Mutating a minibinder against Craniofacial development protein 2-like

The target is Craniofacial development protein 2-like, from Elysia marginata.

Target sequence: MKVGTWNVQTMMDLGKLQLLVQELDSLGMNVTGLCGVRWNGEGRFNVGEHTVVYSGNTNGGSNGVAIILDKSYAAALKSFNAINDRILVVKLNTKKGILNIIQVYAPTSACSLEEIEEFYNNLQMQKIRHQKGSFVL

Starting binder sequence: QNDEDDKDDDDILLIQISFESDEPPSMSDGIIFVADDDGIIVFVSDSDSELAKVIAEIITELYTESGGDMEEFIEDLAEFFKELAKAN

This is the structural model for those sequences.
Amino acid sequence: MKVGTWNVQTMMDLGKLQLLVQELDSLGMNVTGLCGVRWNGEGRFNVGEHTVVYSGNTNGGSNGVAIILDKSYAAALKSFNAINDRILVVKLNTKKGILNIIQVYAPTSACSLEEIEEFYNNLQMQKIRHQKGSFVL
Amino acid sequence: QNDEDDKDDDDILLIQISFESDEPPSMSDGIIFVADDDGIIVFVSDSDSELAKVIAEIITELYTESGGDMEEFIEDLAEFFKELAKAN
Repeated sequence: MKVGTWNVQTMMDLGKLQLLVQELDSLGMNVTGLCGVRWNGEGRFNVGEHTVVYSGNTNGGSNGVAIILDKSYAAALKSFNAINDRILVVKLNTKKGILNIIQVYAPTSACSLEEIEEFYNNLQMQKIRHQKGSFVL
Repeated sequence: QNDEDDKDDDDILLIQISFESDEPPSMSDGIIFVADDDGIIVFVSDSDSELAKVIAEIITELYTESGGDMEEFIEDLAEFFKELAKAN
């Protein structure tokens, strides 16, 4: 299985997407993630024998993630969950079992390593409070 | 309920992460995270990126804490990146 992830500035031009899919096919890519496609909504569609699954925001114009599956992996597509414009989950029913593919567009501007760890710790603290929230008077 | 074949032994996780960047498009920085019931393998395309290493560490902890519960892991992952995006 040959996999990869790429940042694009946008993918609103169908001709650009068709050229990209031709390049992916020539490279023998099975699963390709895209970030920055800037599509709105969520869905799936085909470009030739490839299947494109995507997740964007309701307004479009920012972020957006996609997963492109070649012919063989597209045939295994079971479901997808468009979480938001930075996270897309695709589930494949392969002969080895269920393959979960998550494409992530990570925000990296302006955060220090210490801030990232602080956000993680705060999320863990919220998790503890949620489990105990029903006991607070 | 199916027998043992519906259990966690059959599930494989692939996470592909690209980082937001203003750099010219030459190579994508990223993380590829592969996990199953045998273990975790993390590939970082730019091994000098401390940001990528910290993100990979956090993802590993989130996955380990989920105890193999894929829905819990996906929810925790989404919340982490949602909160991280608010800081930008």

All structures and effects on binding described here are computed predictions, not measurements.

The first step makes D10→E and F81→Q in the starting binder, our initial parent. With both in place, predicted binding is weaker. F81, on the binder's second helix, lies against target I87, V104, A106 and P107. Glutamine keeps I87, reaches target R86 and hydrogen bonds to the backbone of target Y105, but gives up the rest of that nonpolar patch. Binder E10, in a loop, gains a backbone hydrogen bond with target I98. I suspect the lost aromatic packing outweighs the new polar contacts, though the two mutations aren't separated.

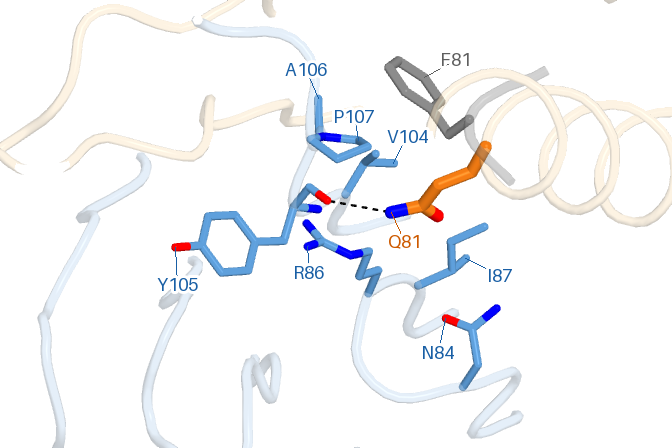
Binder F81→Q near target I87, V104, A106 and P107, with the old side chain gray, the new one orange and target residues blue. These views use one predicted model apiece and draw its polar contacts as dashes; the discussion ignores those that don't recur across predictions.

Back on the starting sequence, E20→P with N88→Q is computed to weaken binding. Binder E20, just past the first strand, forms a salt bridge with target R86 and a backbone hydrogen bond with target A106. Proline still rests along target Y105 to T108, but has neither a charge nor an amide hydrogen, and both interactions go. Binder residue 88 only grazes the target before and after, so the proline is the likelier cause.

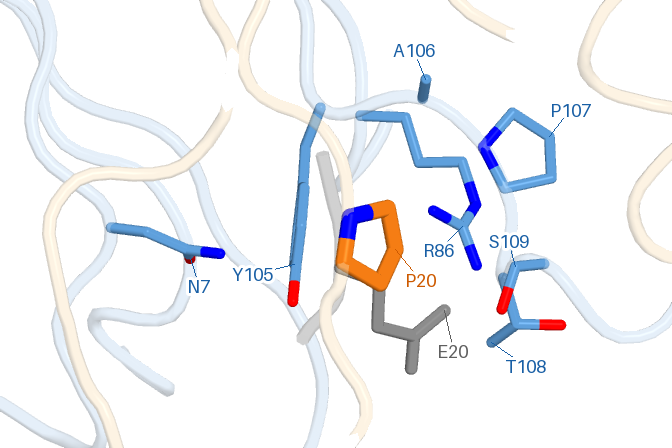
Binder E20→P beside target R86 and the stretch from Y105 to S109.

For the A78→K and F80→T variant, the modelled interface binds far worse. Both sites are on the second helix. Binder F80 spans I116, Y120 and L123 of a target helix, whereas the small threonine hardly reaches L123, and binder E61 and L62 also lose their packing against Y120. The new lysine settles against target I83 and V89. Losing a large hydrophobic side chain is a plausible explanation, though bringing a charge near nonpolar residues may cost something too.

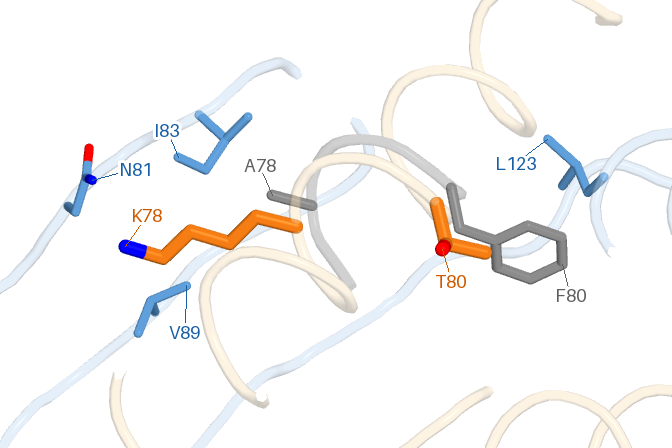
Binder F80→T and A78→K near target I83, V89 and L123, with the old binder overlaid on the new pose.

Next come I12→V and I17→L, both in the first strand, and predicted binding is about the same as the parent's. Valine preserves the backbone hydrogen bonds to target I98 and N100 and the contact with L99. Leucine stays on target V104 and adds A106. This strand pairs with the target through its main chain, which probably explains why it tolerates modest aliphatic swaps. Neither mutation is kept.

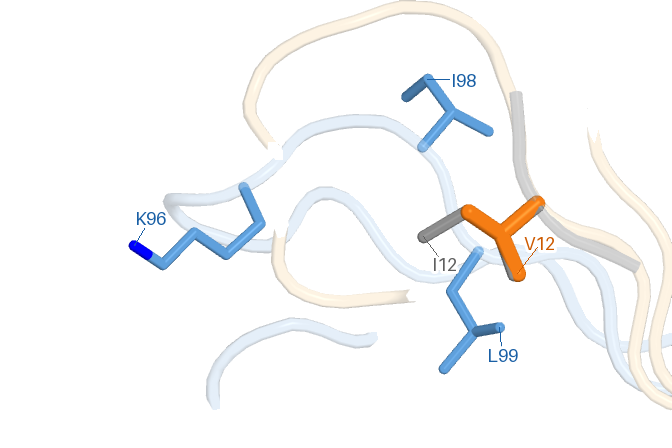
Binder I12→V next to target K96, I98 and L99.

The calculation for F19→H with F80→Q gives much weaker binding. The binder adopts a different pose altogether. Its F19, at the end of the first strand, lies on target A106 and makes a backbone hydrogen bond to N7, while the histidine ends up at target W6. Glutamine at binder position 80 meets target F119, N122 and L123, leaving I116 and Y120. Two phenyl rings become polar groups at once, which may remove the packing that sets the pose, but I can't divide the blame.

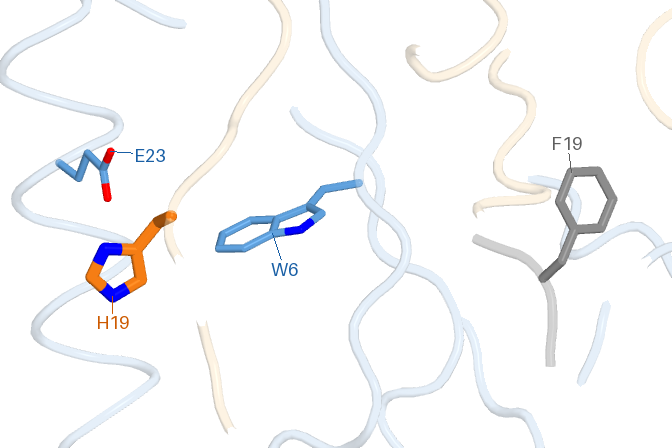
Binder F19→H with target W6 and E23, the old binder superimposed on the new pose.

The variant carrying I15→Y and L84→F is predicted to bind worse. On the second helix, phenylalanine touches the same target residues as leucine does: P107, C111, I116 and F119. The bigger change is in the first strand, where I15 lies on target I102 but tyrosine sits by target V3 and M29. The binder shifts, and its I12 loses the backbone pairing with target I98 and N100. Perhaps tyrosine is too bulky for the original arrangement, although the larger ring at 84 could contribute.

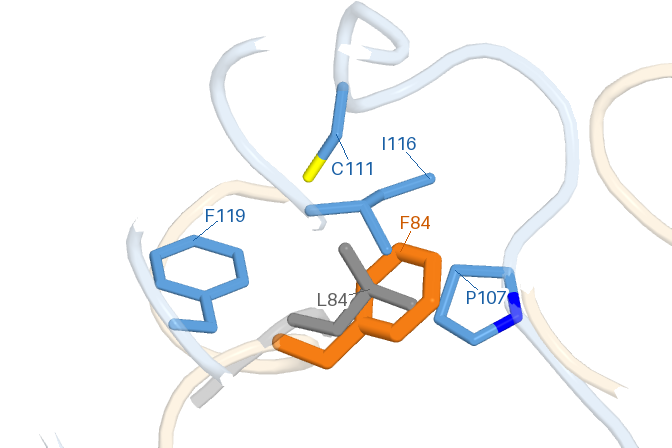
Binder L84→F among target P107, C111, I116 and F119.

With S18→P and E79→I in place, computed binding is about level with the parent's. Binder S18, in the first strand, hydrogen bonds to target T5 and N7 and pairs with the backbone of V104 and A106. Proline, a poor strand residue, loses all of this and only brushes target L27, while binder residue 79, on the second helix, moves from target L123 to L137. The pose shifts, and new contacts, including a salt bridge from binder D10 to target K96, may compensate. This says little about whether proline fits the original pose, and the parent stays.

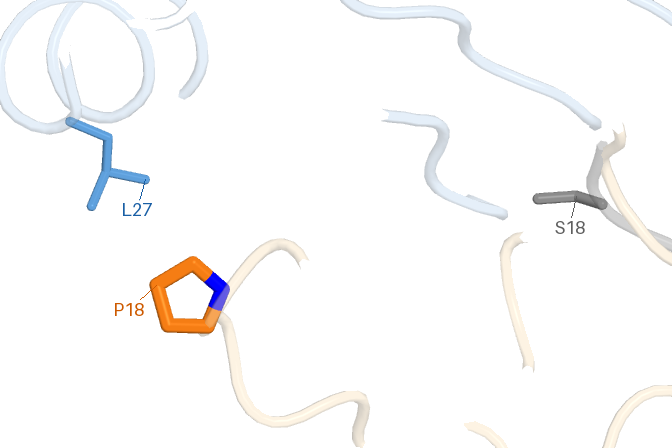
Binder S18→P near target L27, with the old binder placed over the new pose.

The next step, G30→A with A35→I, is computed to tighten binding. Both lie in the binder's second strand, where neither original residue has a lasting target contact. Alanine at 30 just reaches target T5, and isoleucine at 35 makes no stable contact, so direct interactions explain little. Replacing a flexible glycine and adding a β-branched residue might steady the binder's sheet. Elsewhere, binder E20 gains contacts with target T108 and binder F73 with target I102, while some other packing is lost. This design becomes the parent.

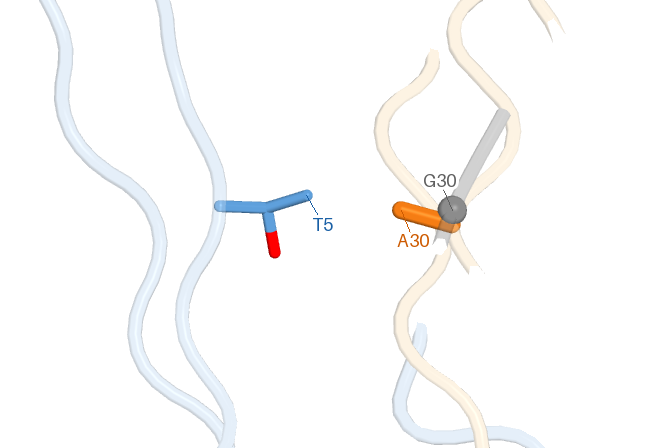
Binder G30→A beside target T5.

For the D10→E and E20→W variant of this new parent, the predicted interface binds far worse. Binder residue 10 remains at the fringe, near target K96 and I98. Tryptophan at 20 keeps the backbone bond to target A106 and the contact with Y105, but loses the R86 salt bridge, the packing against P107 and T108, and the hydrogen bonds with T108. A large neutral ring seems a poor substitute for a carboxylate in this polar corner.

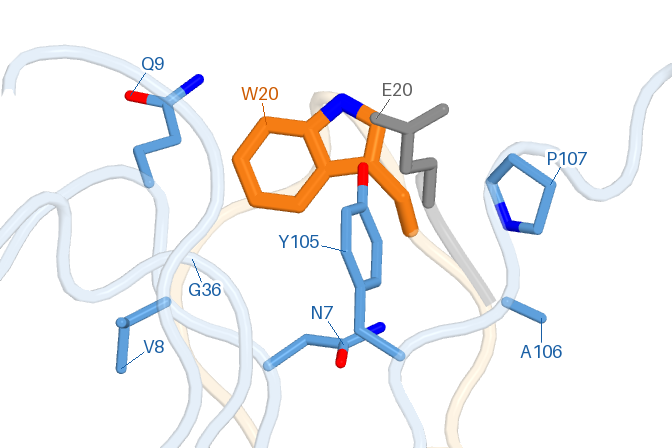
Binder E20→W near target N7, Y105, A106 and P107.

With I12→Y and F19→V at the two ends of the first strand, binding is expected to be weaker than the parent's. Tyrosine retains the backbone pairing and the contact with target L99, and adds target K96. Valine keeps the backbone hydrogen bond to target N7 but no longer reaches A106, and binder Q16 loses its packing against target G4. The shorter side chain at 19 is my first suspect, though tyrosine isn't cleared.

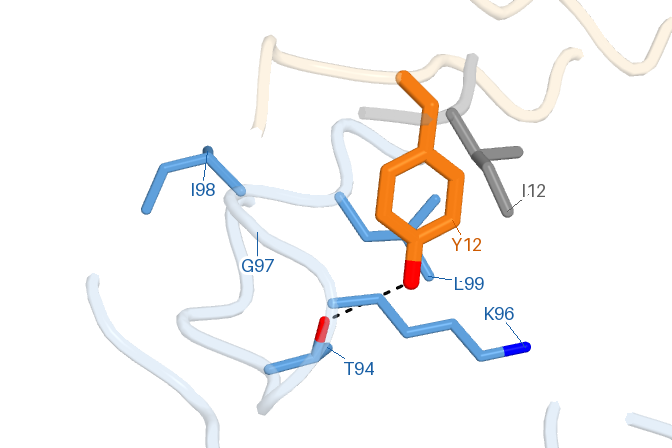
Binder I12→Y alongside target K96, I98 and L99.

For M27→D together with N88→Q, the calculation gives tighter binding. Both are loop positions. Binder M27 leans on target W6, and aspartate lets that contact go. Binder N88 hydrogen bonds to the backbone of target T108 and A110, whereas glutamine only skims P107 and T108. Contacts are lost, so they don't account for the gain. An exposed loop may simply suit aspartate better than methionine, but that is a guess. Both mutations are carried into the new parent.

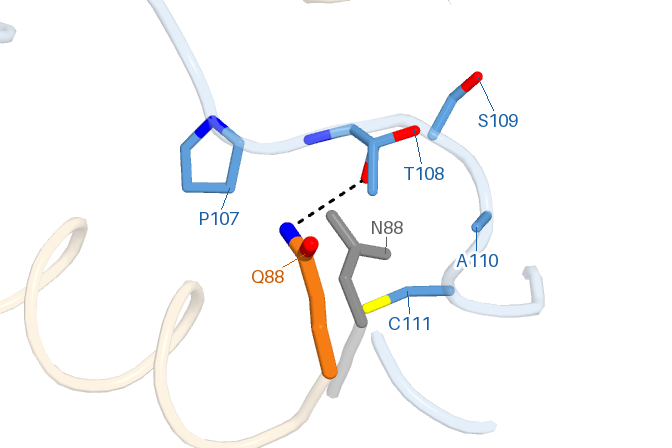
Binder N88→Q beside the target loop from P107 to C111.

The S28→G and E83→A variant is modelled as binding worse. In a binder loop, glycine loses serine's faint contact with target N7. On the second helix, alanine gains one with target F119 that glutamate lacks, and binder P24 also reaches target Q9. These changes don't explain the decline, though glycine could make the loop floppier and costlier to order.

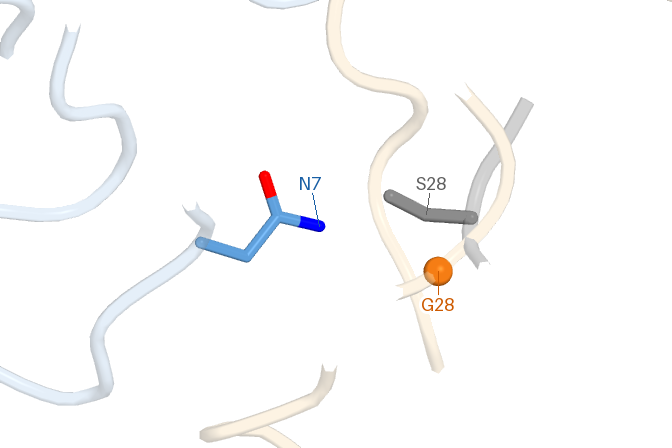
Binder S28→G near target N7.

With E20→K and G39→H in place, predicted binding falls below the parent's. Binder residue 39, in the third strand, stays clear of the target either way. Lysine at 20 preserves the packing along target Y105, P107 and T108 and the backbone bond to A106, but loses the salt bridge and puts a positive charge in the neighbourhood of target R86. Three different replacements of E20 now accompany weaker predictions. Each has a second mutation alongside, but together they suggest that the negative charge matters.

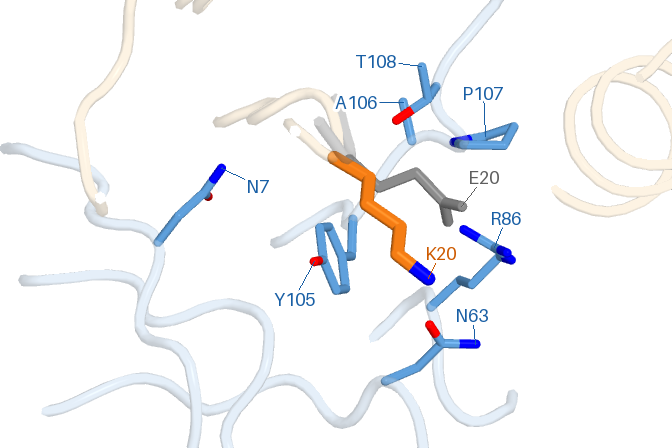
Binder E20→K with target R86 and Y105 to T108.

L51→K with E61→R, both on the first helix, is computed to weaken binding. Binder L51 sits against target I116; lysine keeps that, adds L113 and hydrogen bonds to the backbone of target T108 and C111. Where binder E61 scarcely meets target Y120, arginine lies against it and forms a salt bridge with target E117. Despite these gains, partly burying a lysine is probably expensive, and binder E57 now comes close to the like charge of target E117.

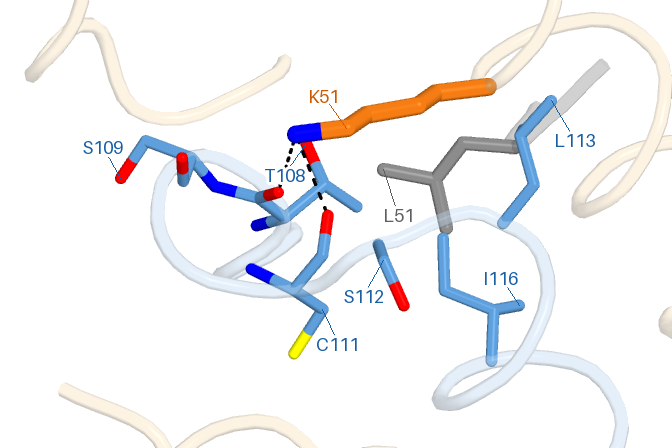
Binder L51→K among target T108, C111, L113 and I116.

For the F33→I and D37→P variant, the modelled interface binds far worse. Neither F33, in the second strand, nor D37, in the following loop, holds a target contact in the parent. In the variant the proline meets target G133 and the binder shifts: its F73 leaves target I102, its I74 leaves target I83 and V89, and its F81 reaches target Y120. I infer that one or both mutations disturb the binder's own fold, displacing the second helix.

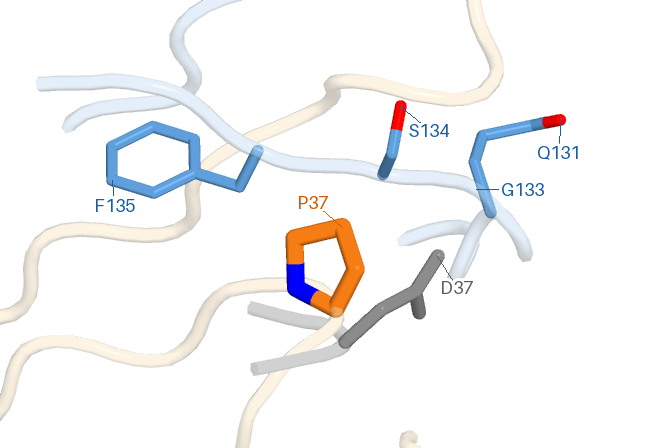
Binder D37→P near target Q131, G133 and F135, with the old binder overlaid on the new pose.

With D3→A and I32→A in place, predicted binding is weaker than the parent's. Binder residue 3, in the N-terminal loop, has no persistent target contact in either form. I32, in the second strand, lightly touches target V3, and alanine falls short of it. That is a small loss, and binder E65 and F80 even gain target contacts, so the cause may be poorer support for the binder's sheet.

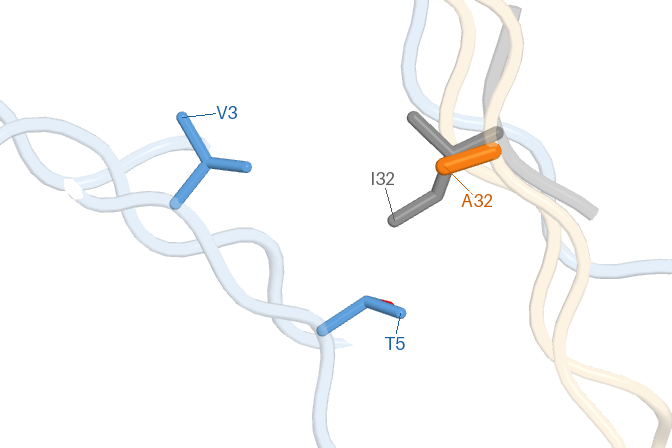
Binder I32→A beside target V3 and T5.

The best design overall carries G30→A, A35→I, M27→D and N88→Q. It is predicted to bind far better than the start, and its interface is modelled with confidence.

Final binder sequence: QNDEDDKDDDDILLIQISFESDEPPSDSDAIIFVIDDDGIIVFVSDSDSELAKVIAEIITELYTESGGDMEEFIEDLAEFFKELAKAQ

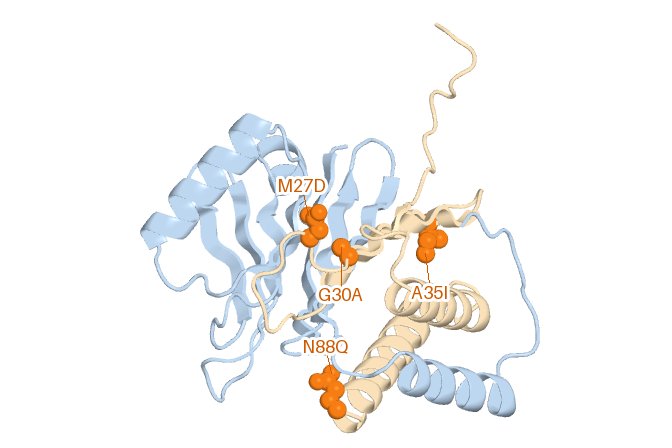
The final complex, with the target pale blue, the binder pale orange and side chains that differ from the start as orange spheres.

For this target, the predictions favor a binder strand, here residues 12 to 19, whose backbone pairs with target I98 to A106. Aliphatic side chains at binder 12 to 15 and 17 cover target V3, L99, I101, I102 and V104, polar Q16 and S18 supply hydrogen bonds, and F19 covers target A106. At binder 20 they favor glutamate, paired with target R86.

The binder's helices provide the other, hydrophobic part of the interface. Its L51, I55 and I58 face target I116 and Y120, while its F73, I74, F80, F81 and L84 spread across target I102, V89, L123, P107 and F119. Away from these contacts, the favored combinations are binder A30 with I35 and D27 with Q88, possibly acting through the binder's own structure.

Since the mutations come in pairs, advice on any single position is an inference. Still, the predictions argue against polar replacements at binder 80 and 81, giving up F19 or E20, tyrosine at 15, lysine at 51, and trimming the second strand's hydrophobic residues. Extra contacts alone are no guarantee of tighter predicted binding.